Engineer: The target is a DUF4224 domain-containing protein from Burkholderiaceae: MAVLTNNELKELTGGLVQGAAQRRWIKKQLGIDAPVKVDGHPVITWEQVNRGPVKGNQGRTEPRWSVAA

The starting design is a 94-residue minibinder: SAADEEEDLAALILDYLTALKDEPDLRDTIRAHLIDLAEDLGMSPTQITEMLRIIDEGAAAVLAKVTPDNADREIRREARRLAREIMRRARAAS

Where do they meet?

Analyst: The binder's first two helices and the loop between them face the target's G14–Q18 loop and helical residues nearby, including the positively charged K10, R24 and K28. All structures and binding outcomes here are predicted, not measured. Each step mutates the best binder so far, the template.

Engineer: Binder D40 forms salt bridges with target R24 and K28. Does D40→L damage the interface?

Analyst: Yes, predicted binding suffers badly. No reliable bound arrangement emerges, probably because leucine cannot pair with those positive charges.

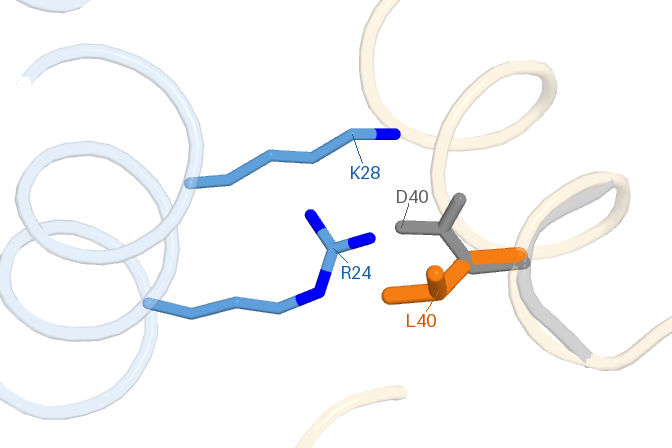
D40→L laid onto the earlier pose, with the old side chain gray, the new one orange, and target R24 and K28 blue. Here and below, any dashes link polar atoms that lie close in one sampled model; the description keeps to bonds found in a majority of the models.

Engineer: Binder D15 lies against target L16, V17 and Q18, hydrogen-bonding to the backbone of the latter two, while E23 pairs with target K10. Is D15→T + E23→D worth it?

Analyst: Probably not; binding is predicted to fall steeply. The binder has no clear placement. Threonine may miss the backbone bonds and aspartate may fall short of the lysine, but their effects aren't separated here.

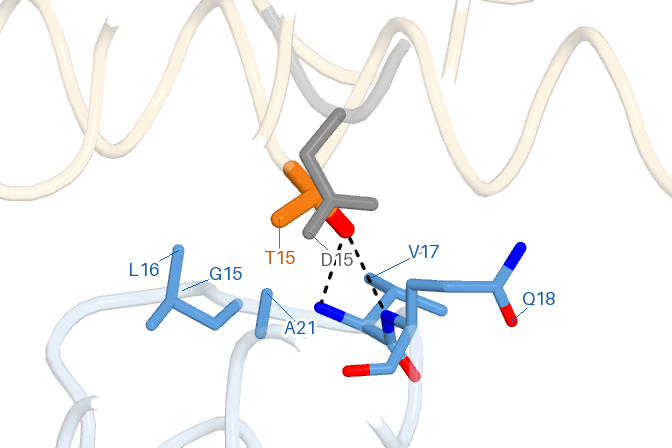
D15→T beside target L16, V17 and Q18.

Engineer: If D15→L alone replaces that backbone-binding aspartate, does binding stay the same?

Analyst: No, it is expected to drop sharply, and the complex becomes uncertain. Leucine is similar in size but cannot accept hydrogen bonds from backbone amides, which likely matters here.

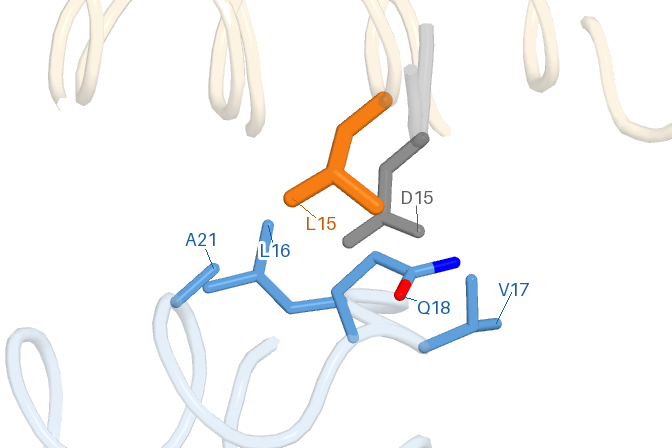
D15→L beside target L16, V17, Q18 and A21.

Engineer: Binder I30 only grazes target G15. How does I30→T affect affinity?

Analyst: Computed affinity decreases greatly. Threonine makes no lasting target contact, though so small a loss hardly explains the result. Isoleucine may support the binder's own packing.

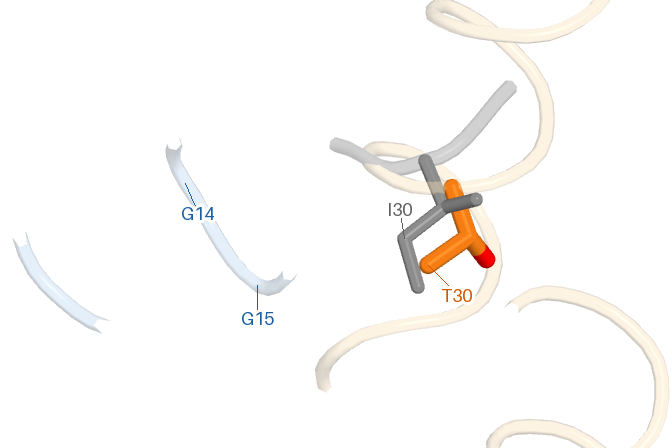
I30→T near target G14 and G15.

Engineer: Binder A11 rests on target Q18, and E23 pairs with target K10. Any benefit from A11→D + E23→N?

Analyst: None, it's a major predicted liability, with no dependable docking. One mutation puts charge at a packing position and the other removes a salt-bridging charge; either could be responsible.

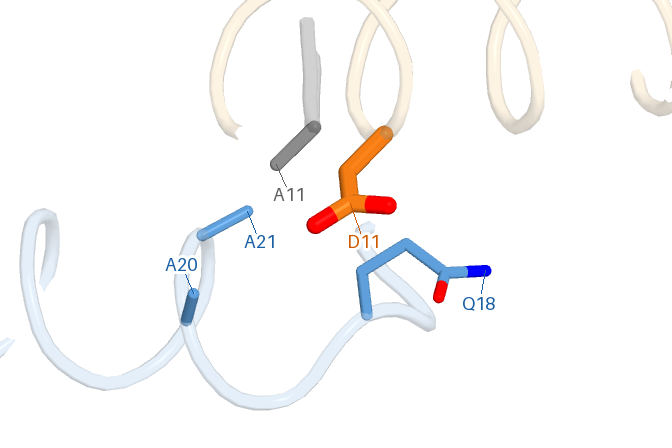
A11→D near target Q18, A20 and A21.

Engineer: Binder D4 has no stable target contact, and L37 leans on target R24. Does D4→E + L37→M damage the interface?

Analyst: No, it is predicted to benefit binding, and this becomes the template. E4 still has no regular partner, while M37 stays against target R24. Flexible methionine may fit the arginine better, or glutamate may favor the binder's helix; neither gets sole credit.

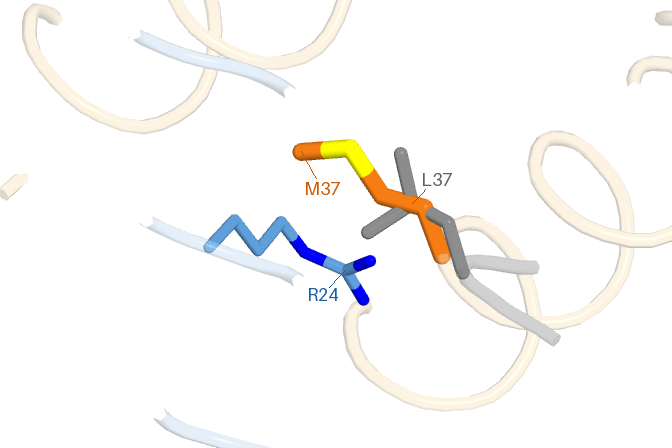
L37→M beside target R24.

Engineer: On this template, binder D15 still holds the backbone of target V17 and Q18. Is D15→T worthwhile by itself?

Analyst: Probably not; a large loss is predicted, with no convincing bound position. Threonine's short, neutral side chain apparently cannot replace the carboxylate, so polarity alone seems insufficient.

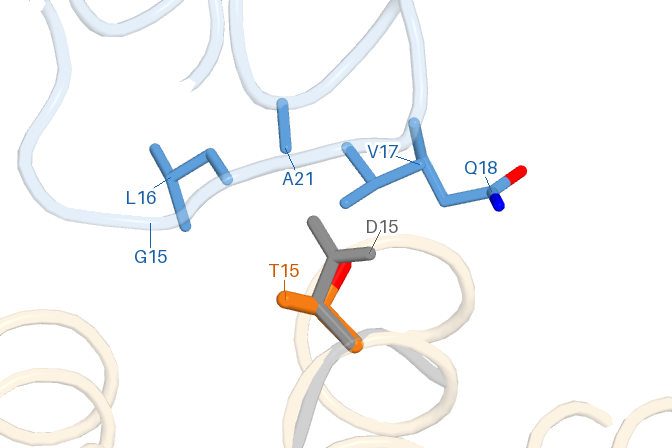
D15→T laid onto the earlier pose, beside target L16, V17 and Q18.

Engineer: Back to binder A11, against target Q18, and E23, paired with target K10. Would binding be unchanged with A11→F + E23→Q?

Analyst: No, modelled binding decreases greatly. F11 touches target Q18 and A20, and Q23 keeps a hydrogen bond to target K10 without the charge pairing. Binder D8 gains contact with target R24, but L12 leaves target A21 and D36 loses its packing and salt bridge with target K28. Crowding by the ring, the missing charge, or both could be responsible.

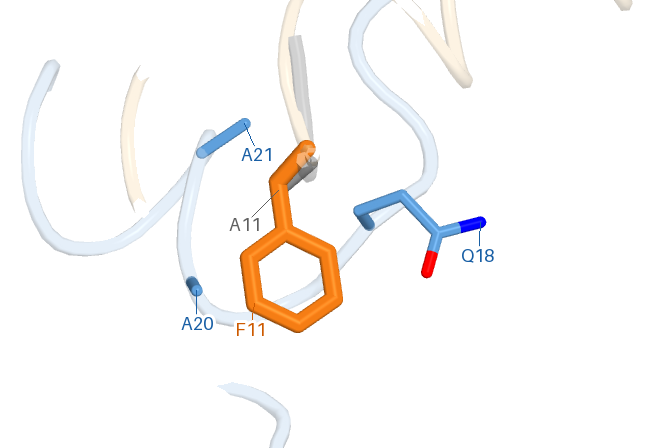
A11→F near target Q18, A20 and A21.

Engineer: Binder M37 sits against target R24. Evaluate M37→I.

Analyst: Predicted affinity increases, so I37 joins the template. It also lies against target R24, and binder D8 regains contact with that arginine. A compact, less flexible side chain may support the arginine's hydrocarbon stretch better.

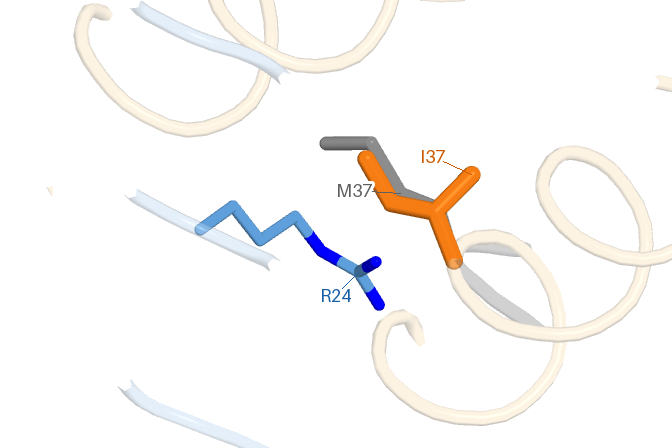
M37→I beside target R24.

Engineer: Binder H33 hydrogen-bonds to the target's T13 backbone and touches its L16. Any benefit from H33→L?

Analyst: None; the computed penalty is large. The binder shifts, with L33 against target A21, R24 and W25. Binder D8, L12 and E23 lose target R24, L16 and K10, respectively. Histidine's hydrogen bond probably sets an alignment that hydrophobic contact cannot maintain.

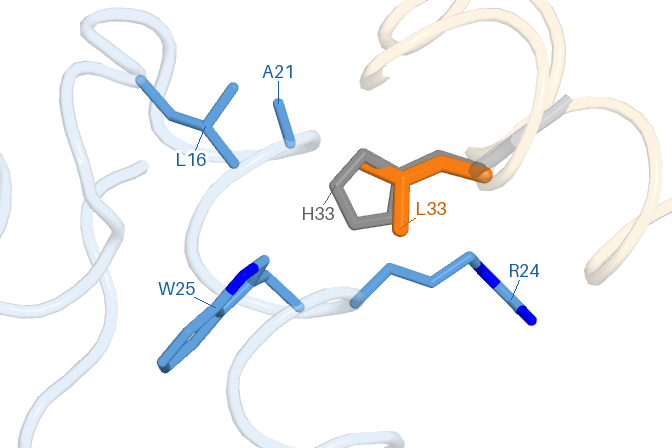
H33→L with the old binder laid onto the new pose, near target L16, A21, R24 and W25.

Engineer: With I37 in place, binder D40 still bridges target R24 and K28. Does D40→L hurt here?

Analyst: Yes, binding is expected to suffer severely. Again no trustworthy complex forms, suggesting that the better template still depends on this charge pairing.

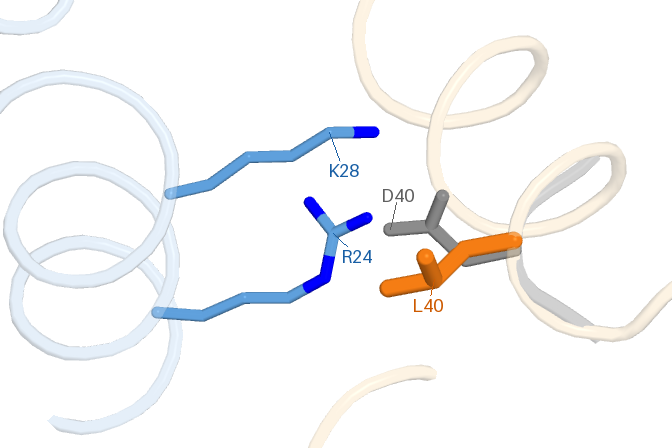
D40→L laid onto the earlier pose, beside target R24 and K28.

Engineer: Binder L12 contacts target L16 and A21. I'm thinking about L12→I. Worth it?

Analyst: Probably, yes. A gain is predicted, and I12 enters the template. It keeps target A21 but leaves L16. Binder H33 adds a hydrogen bond to the target's G14 backbone, while binder L26 loses target G15. The altered branching may let the histidine settle better against the loop.

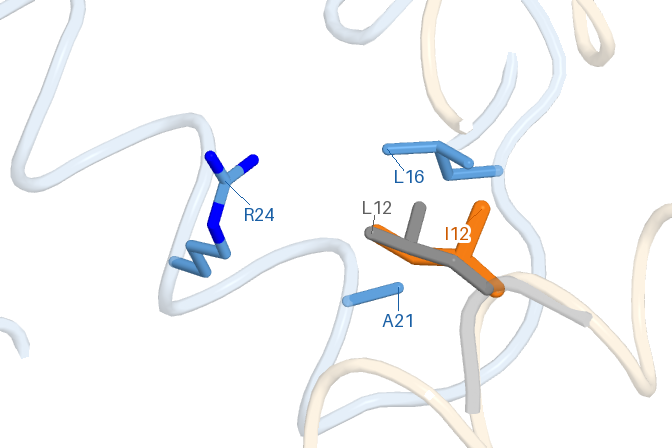
L12→I near target L16, A21 and R24.

Engineer: Binder I30 now brushes target G14 and G15. With I30→S as the only difference, does binding stay the same?

Analyst: No, it is predicted to fall sharply. Serine finds no consistent target partner. Binder I12 picks up target R24, and D36 loses packing against target K28. As with threonine, a smaller polar residue may undermine the binder's internal support.

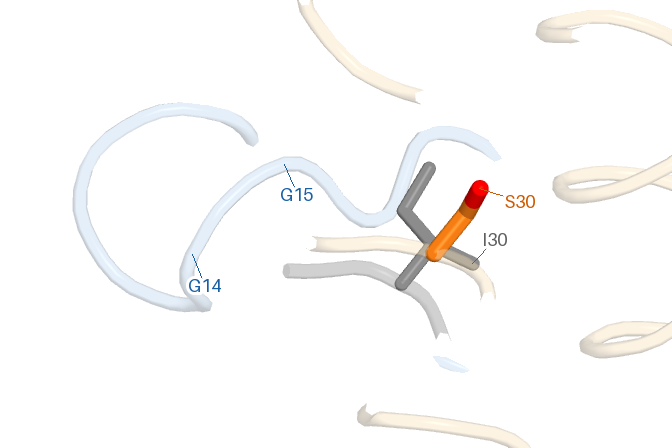
I30→S near target G14 and G15.

Engineer: Binder L14 rests against target Q18. What does L14→T do to affinity?

Analyst: There is no discernible predicted effect, and the template keeps L14. Threonine also reaches target Q18, so this contact seems not to require a large hydrophobic residue.

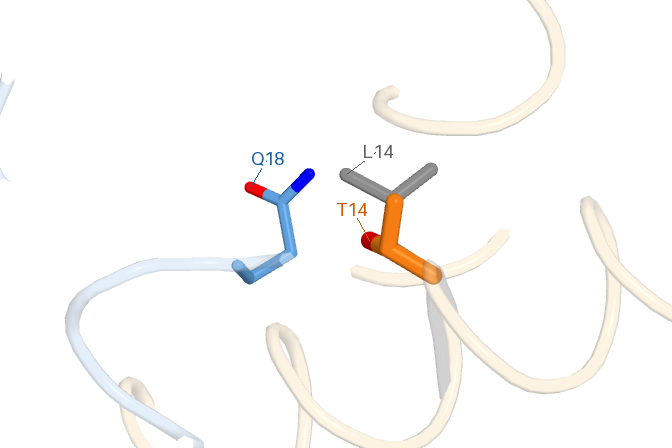
L14→T beside target Q18.

Engineer: Any benefit from L14→A + E23→K, changing that same contact and the binder's salt bridge to target K10?

Analyst: None, it's a serious liability in the predictions. A14 still touches target Q18 and binder A11 gains target A20, but K23 has no lasting partner. Lost attraction or outright repulsion at target K10 is plausible, though the mutation isn't isolated.

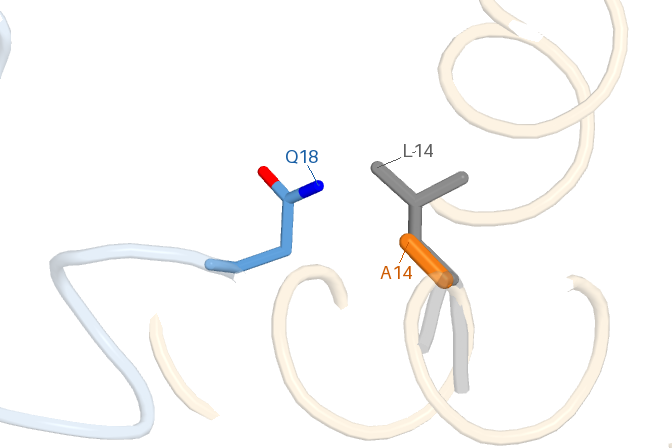
L14→A beside target Q18.

Engineer: Binder E23 pairs with target K10, and I37 lies on target R24. Does E23→D + I37→Y damage the interface?

Analyst: Yes, modelled binding suffers greatly. D23 scarcely reaches target K10, while Y37 stays on target R24. Binder I12 and D36 lose packing with target A21 and K28, respectively. The acid may be too short, the ring too bulky, or both.

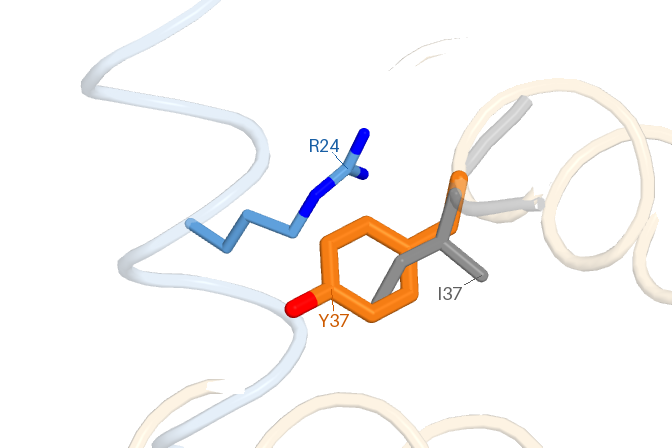
I37→Y beside target R24, with the old binder laid onto the new pose.

Engineer: Binder A11 now nestles against target Q18 and A21. Is A11→D worthwhile alone?

Analyst: Probably not; binding is predicted to fall. D11 retains only target Q18. Binder D15 gains a hydrogen bond to that glutamine, but I12 loses target A21, and D36 loses its salt bridge to target R24 and its packing on K28. A larger, charged residue seems to disturb the close fit.

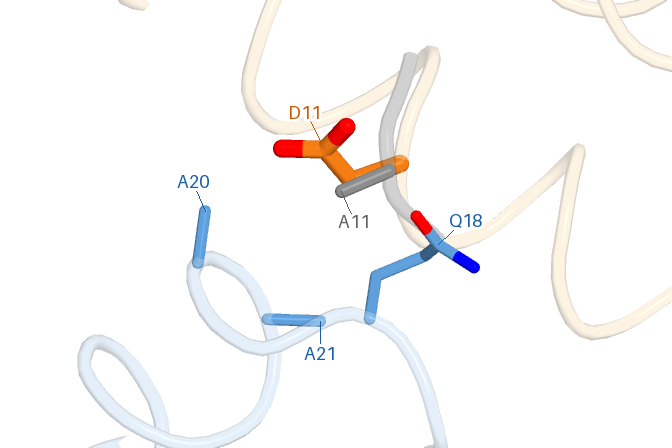
A11→D near target Q18, A20 and A21.

Engineer: Which design ranks highest overall?

Analyst: The one carrying D4→E + L12→I + L37→I. It is predicted to bind far better than the start, with a confidently modelled interface: SAAEEEEDLAAIILDYLTALKDEPDLRDTIRAHLIDIAEDLGMSPTQITEMLRIIDEGAAAVLAKVTPDNADREIRREARRLAREIMRRARAAS

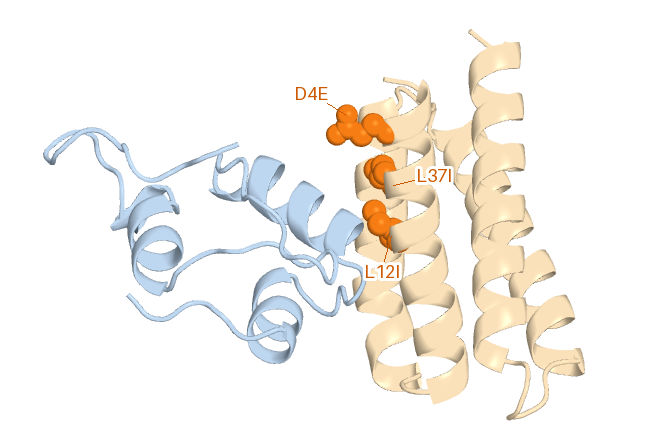
The whole final complex, with the target pale blue, the binder pale orange, and the side chains from D4→E + L12→I + L37→I as orange spheres.

Engineer: So what does this target want from a binder?

Analyst: The predictions favor hydrogen bonds to its backbone, from binder D15 to target V17 and Q18, and from binder H33 to target T13 and G14. They also favor acids facing its positive charges, most clearly binder D40 at target R24 and K28. Binder D36 shares those partners and E23 reaches target K10, but D36 is never mutated and E23 never alone.

Among the binder's packing positions, they favor isoleucine at 12 and 37, a small alanine at 11, and hydrophobic I30 despite its slight target contact. Position 14 tolerates threonine. They argue against leucine at 15, 33 or 40, threonine at 15, small polar residues at 30, and aspartate at 11. Aromatic rings at 11 or 37 also look risky, though that evidence comes only from paired mutations.